User: The target is the DUF433 domain-containing protein from Poribacteria bacterium.

Target sequence: MELRDYFDFNSEIDIRIKGHRIAIQHVLNKYREGKGVEELHRRFPTLSMEKIYATILYYLTNKSEVEVYLERERLMDAEAGKLIEAYGRTPTLINWEERLEAARQKLIAEGKYPMMPQPVSEDPAV

Starting minibinder sequence: SLSPKQIIRKFIMETFDAFLGQIEDPESRKEMKKVMRQIMKEFQPVFDKLDKYFGATPDEEDDLD

The two are predicted to dock like this:
Amino acid sequence: MELRDYFDFNSEIDIRIKGHRIAIQHVLNKYREGKGVEELHRRFPTLSMEKIYATILYYLTNKSEVEVYLERERLMDAEAGKLIEAYGRTPTLINWEERLEAARQKLIAEGKYPMMPQPVSEDPAV
Amino acid sequence: SLSPKQIIRKFIMETFDAFLGQIEDPESRKEMKKVMRQIMKEFQPVFDKLDKYFGATPDEEDDLD
């Protein structure tokens, strides 16, 4: 199996981990922030350790090409944010991400969604 | 090369996919998709306005049905 076989290259702005809805930037952005592989697996429990390592290895062995992709993704996300701020500020849309997070929190409480690592600022003893 | 509508739509759909990609339970995925469909419905007037300002672009399929 070649390393590229772990991915679907749908477009220059959409590289997905094969068999999953998760795109490589979702994993690699956290990795580049310093998150370890075990934390990545907790965040993406549907991904095998093999697929997580393959994503990291693909990045490390194709670093310049992947960094161009990740920068393109970052710039598009930033542009989307500006456009939503300029054109999407309606009473119902101002909190659309909070509505997703509320749905996520409900599933966490039911044991059906992985829990994000807690920030330490509120509970320094933990 | 993407229009403003397409840029926003891509960002929203990537956010949705990140949330959905972590859910294994079919009923839980269905409940999350309900929230997502309502959000997309509320974005439709914004998308229509952007098409008017910047020129219409083809809509891409989604799978929130």

Expert: All structures and outcomes here are computed predictions, not laboratory measurements.

User: With F11P and Q22H, does the binder become less sticky toward the target?

Expert: Yes, it is predicted to be far less sticky. In the binder's first helix, F11 lies against target D77, A80, I84 and W96, while Q22 meets target F44 and Y113. The candidate cannot be placed reliably, so its contacts are unknown. Proline may disrupt the helix, but either mutation could contribute.

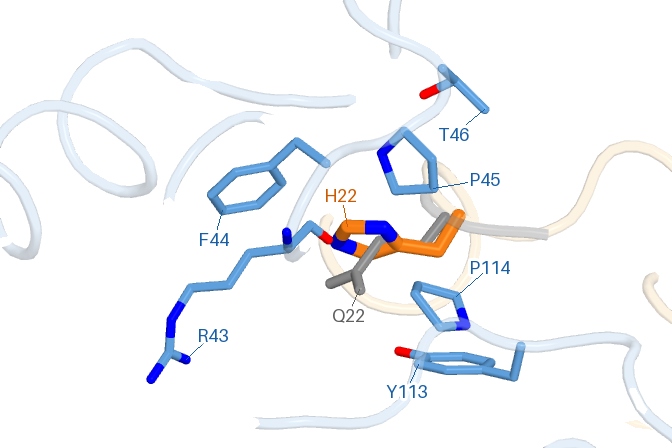
Q22H overlaid on the earlier pose near target F44 and Y113, with the old side chain gray, the new one orange and target residues blue. In every panel, a dashed line is a polar contact in that particular model; a bond that most other predictions lack is treated as absent in the text.

User: Does E42D enhance binding?

Expert: No, predicted binding is essentially unaltered. At this second-helix position, the shorter aspartate keeps glutamate's salt bridge to target R99 and its contact with T92 and L93. The starting sequence remains the working design.

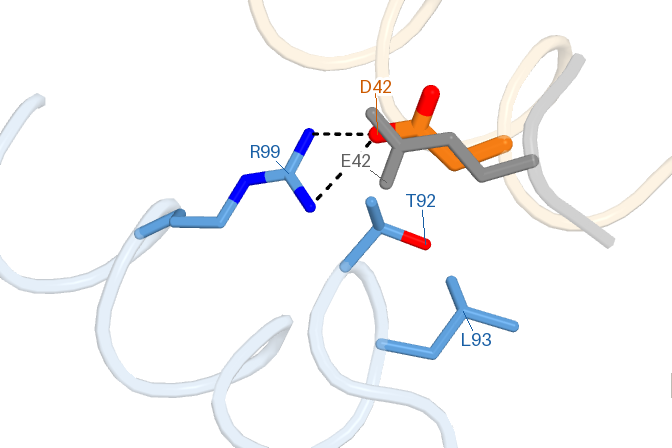
E42D beside target T92, L93 and R99.

User: Is the Y53E candidate worse at binding than the working design?

Expert: No, it is predicted to be better. Tyrosine, late in the second helix, rests against target Y87. Glutamate keeps that contact and adds a hydrogen bond, which may explain the gain. Y53E is carried forward.

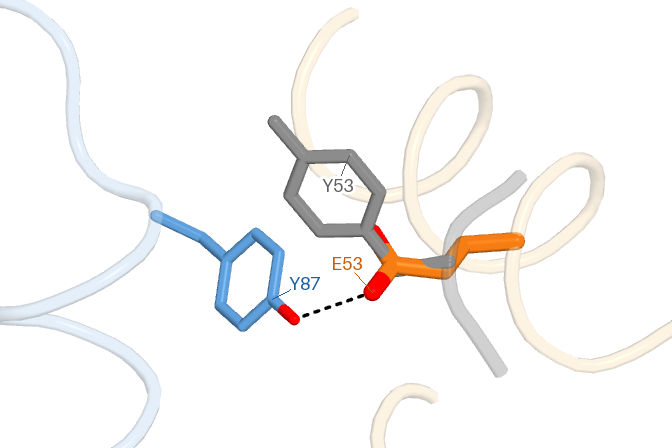
Y53E beside target Y87.

User: How would binding shift if the binder took on D17H and D63T?

Expert: It is predicted to strengthen, and both mutations are kept. First-helix position 17 gives up salt bridges to target R16 and R21 but still touches R21. In the binder's tail, D63 only grazes R21, whereas T63 and D65 form backbone hydrogen bonds to it, and D62 pairs with target R16. The tail may settle better, though neither mutation can be credited alone.

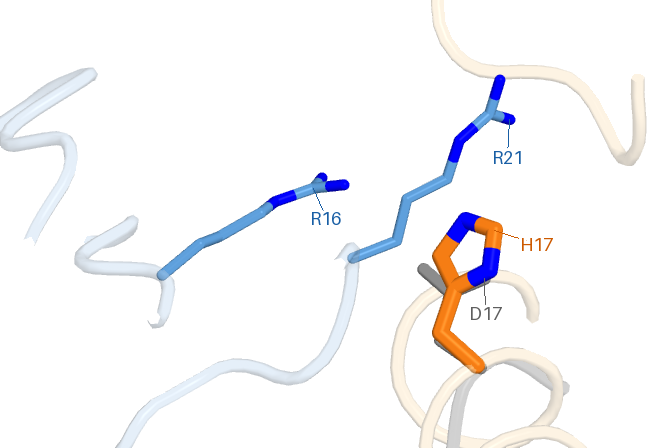
D17H beside target R16 and R21.

User: How would you characterise the impact of F43P and E53R on the bound state?

Expert: The modelled bound state is greatly destabilised. Binder F43 nestles against target I84, L93 and W96; proline reaches only L93 and may distort the second helix. Binder R53 also loses glutamate's hydrogen bond to target Y87. Both losses could matter.

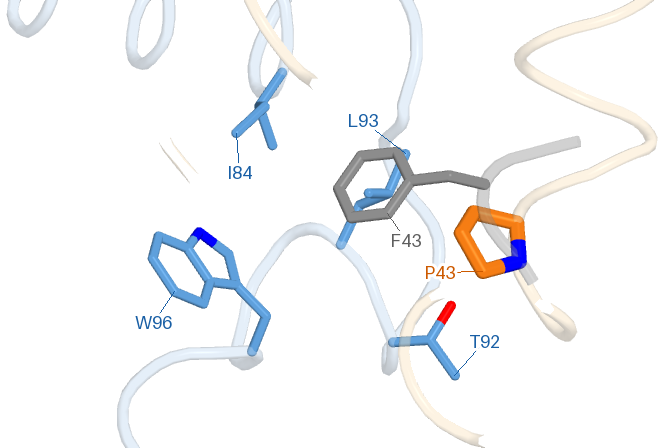
F43P near target I84, L93 and W96.

User: With E42D on the current working design, does the binder become less sticky?

Expert: No, it is predicted to be about equally sticky. A hydrogen bond to target T92 gives way to packing against T92 and L93, while the R99 salt bridge survives. Either acid seems adequate, and the binder keeps E42.

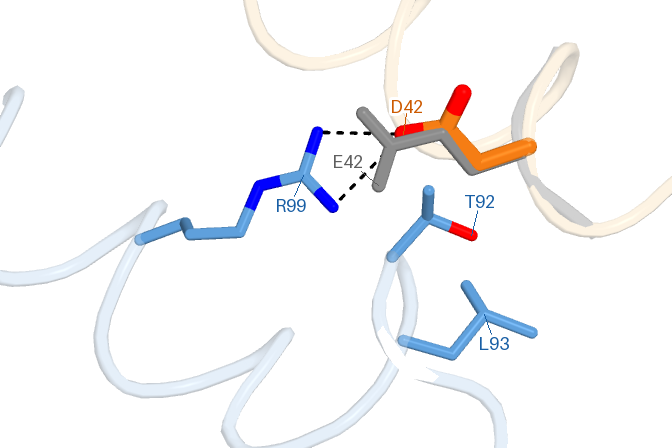
E42D with target T92, L93 and R99.

User: Do I12V and F19E enhance binding?

Expert: No, computed binding is about the same, so neither is kept. In the first helix, the smaller V12 still reaches target W96. Position 19 trades packing against target L100 and R104 for a salt bridge to R104 and a hydrogen bond to Y113. The polar gains may offset the lost packing.

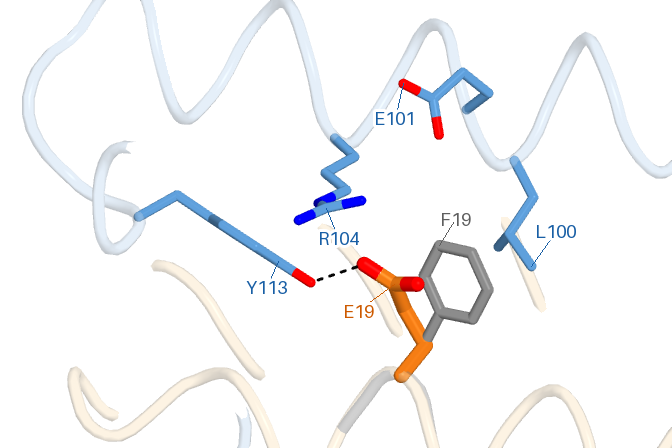
F19E near target L100, R104 and Y113.

User: Is the F11K candidate worse at binding than the working design?

Expert: No, the predictions are comparable. Lysine loses the ring's contact with target I84 but still lies along D77, A80 and W96, adding salt bridges to D77 and E97. Its long chain and charged tip plausibly compensate. Binder F11 stays.

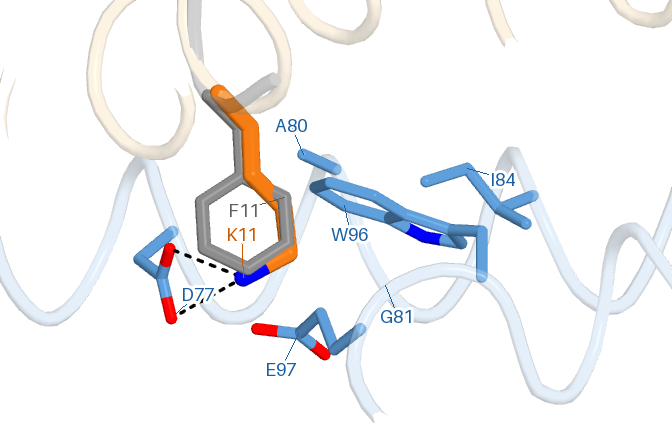
F11K among target D77, A80, I84, W96 and E97.

User: How would binding shift with H17W?

Expert: It is not expected to shift appreciably. Both rings rest against target R21, so the extra bulk seems to offer little. The working design retains H17.

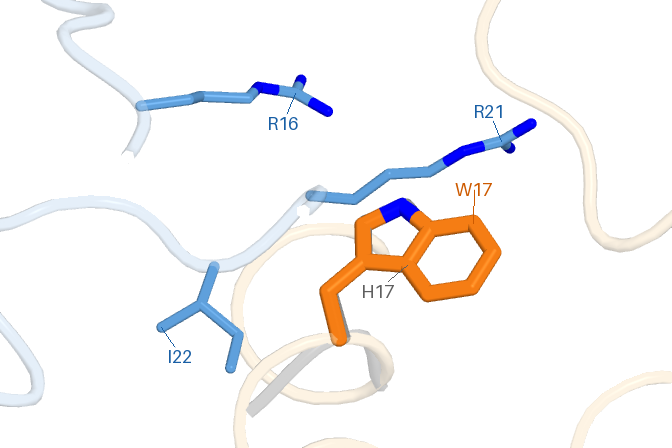
H17W near target R16, R21 and I22.

User: What do T15I and L20S do to the bound state?

Expert: They destabilise it in the prediction. In the first helix, T15 sits against target W96, whereas I15 only brushes W96, E97 and L100. Binder L20 grazes target T46, and S20 has no steady partner. Binder F16 also loses target W96 and L100, suggesting poorer seating of the helix, though the responsible mutation is unclear.

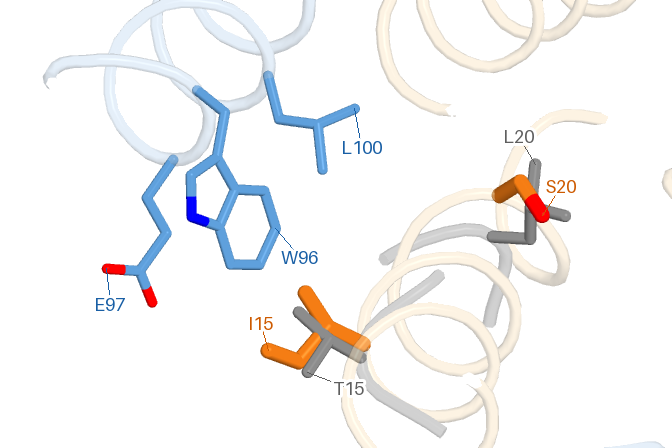
T15I and L20S, with target W96, E97 and L100.

User: With I12L and F19I, does the binder become less sticky?

Expert: No, it is predicted to become stickier, and both mutations join the working design. Binder L12 keeps the contact with target W96, while I19 retains target L100 and exchanges R104 for Y113. Nearby, binder Q22, I23 and D25 gain target P114, L107 and K112, respectively. Reshaping these hydrophobic side chains may improve the local fit, but their effects cannot be separated.

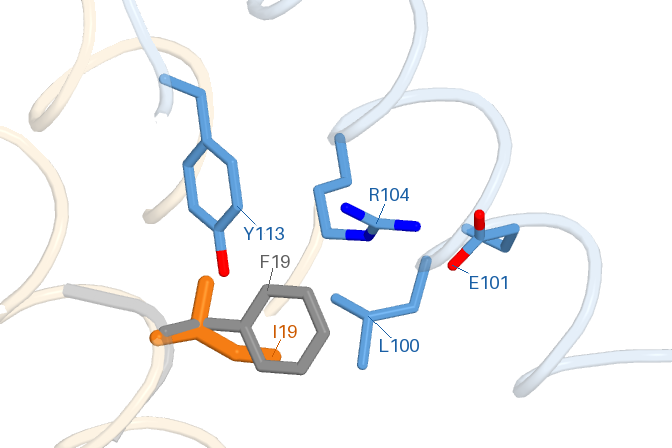
F19I near target L100, R104 and Y113.

User: Do I7M and E42F enhance binding?

Expert: No, they sharply reduce predicted binding, leaving no dependable model of the complex. First-helix I7 normally touches target M76, E79, A80 and L83, and binder E42 pairs with target R99. Phenylalanine cannot form that salt bridge, a possible cause, although methionine may also contribute.

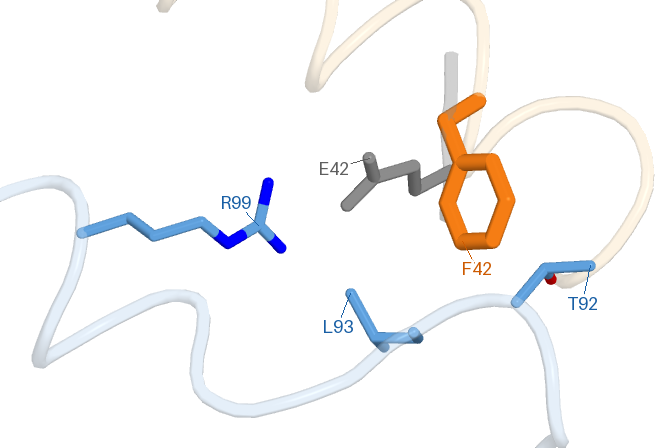
E42F overlaid on the earlier pose near target T92, L93 and R99.

User: Is the Q22M candidate worse at binding than the working design?

Expert: No, they are predicted to be comparable. Glutamine hydrogen-bonds to target R43 and Y113. Methionine loses those bonds but keeps touching target F44, Y113 and P114 and reaches M116, apparently an even trade. Binder Q22 stays.

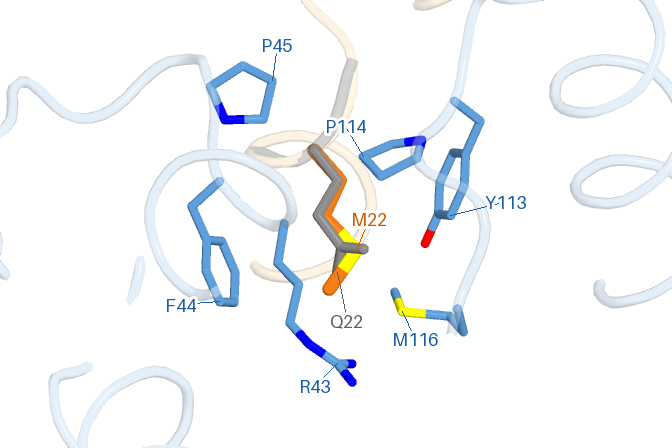
Q22M among target R43, F44, Y113, P114 and M116.

User: How would binding shift if the binder took on D25W and D65E?

Expert: It is predicted to weaken greatly. Binder D25, in the loop between the helices, touches target K112, and D65 in the tail makes a backbone hydrogen bond to target R21. The candidate has no trustworthy bound arrangement, so contacts cannot explain the loss.

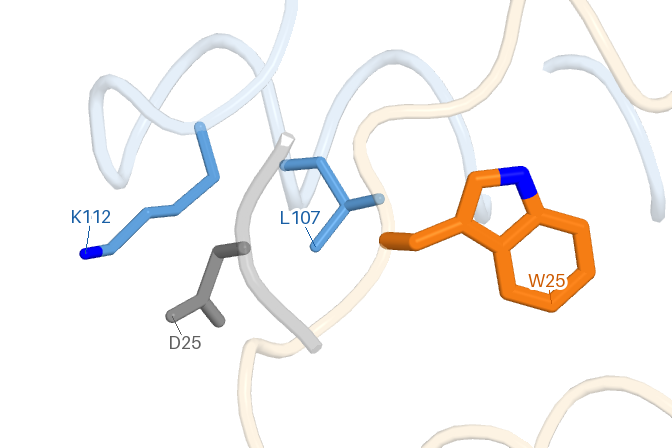
D25W overlaid on the earlier pose near target L107 and K112.

User: How would you characterise the impact of I7Y on the bound state?

Expert: Its computed stability is about unaltered. Tyrosine covers the same target M76, E79, A80 and L83 as isoleucine, suggesting room for a ring but no reward. The binder keeps I7.

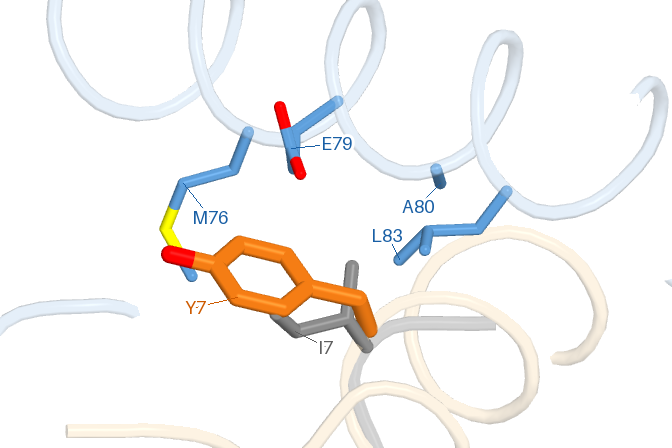
I7Y against target M76, E79, A80 and L83.

User: With M36W and F43Y, does the binder become less sticky?

Expert: Yes, far less sticky by prediction. In the second helix, M36 touches target L100, but W36 finds no lasting contact. Binder Y43 keeps target L93 and hydrogen-bonds to the G88 backbone, while losing I84 and W96 and gaining T90. Added bulk or polarity may spoil the hydrophobic fit.

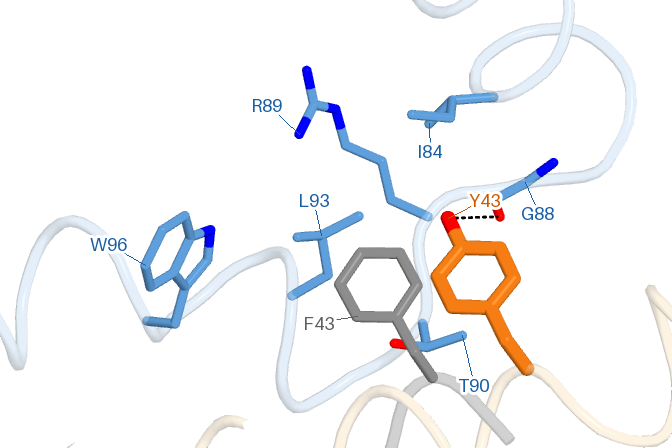
F43Y near target I84, G88, T90, L93 and W96.

User: Do Q22W and I39E enhance binding?

Expert: No, they reduce predicted binding. Binder W22 hydrogen-bonds to the target's R43 backbone and reaches R104, but loses the Y113 hydrogen bond and P114 contact. Second-helix position 39 keeps target W96 and trades L100 for a salt bridge with R99. The new contacts apparently fail to repay the losses, with neither mutation isolated.

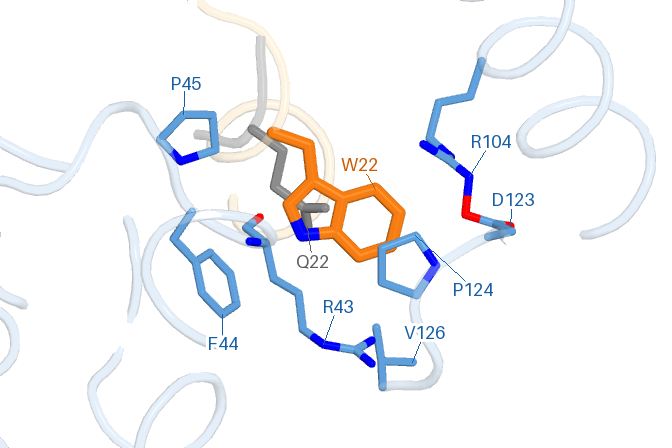
Q22W near target R43, F44 and R104.

User: Which design ranks best overall?

Expert: The one carrying I12L, D17H, F19I, Y53E and D63T. It has a confidently modelled interface and is predicted to bind far better than the start.

Its sequence is: SLSPKQIIRKFLMETFHAILGQIEDPESRKEMKKVMRQIMKEFQPVFDKLDKEFGATPDEEDTLD

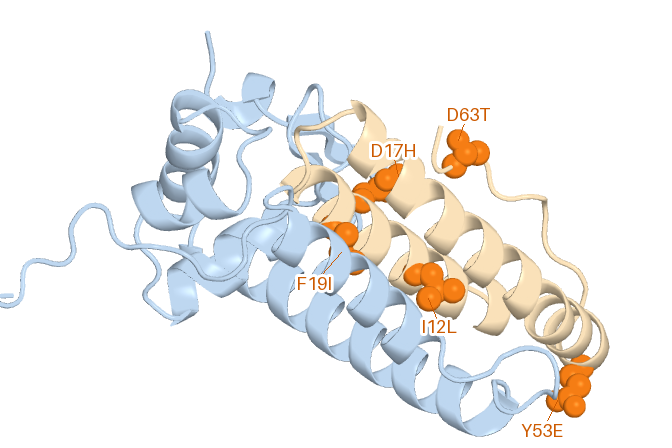
The whole final complex, with the target pale blue, the binder pale orange and side chains that differ from the start as orange spheres.

User: What does this target want from a binder?

Expert: The predictions favor a hydrophobic face across both helices. Binder I7, I8 and F11 cover the target's A80, L83 and I84 patch, while binder L12, F16, I19, M36, I39 and F43 cover target L93, W96 and L100. Leucine at 12 and isoleucine at 19 are favored as a pair.

Around that face, they favor glutamate at binder position 53 for target Y87, either acid at 42 for target R99, and binder H17 together with T63 near target R21. Tyrosine at 7, lysine at 11, tryptophan at 17 and methionine at 22 are each tolerated without a clear gain.

They disfavor candidates that put proline in a helix, loosen packing around target W96 and L100, or replace binder D25 or E42 with a large aromatic residue. Those warnings all come from paired mutations, so blame for any single position remains an inference.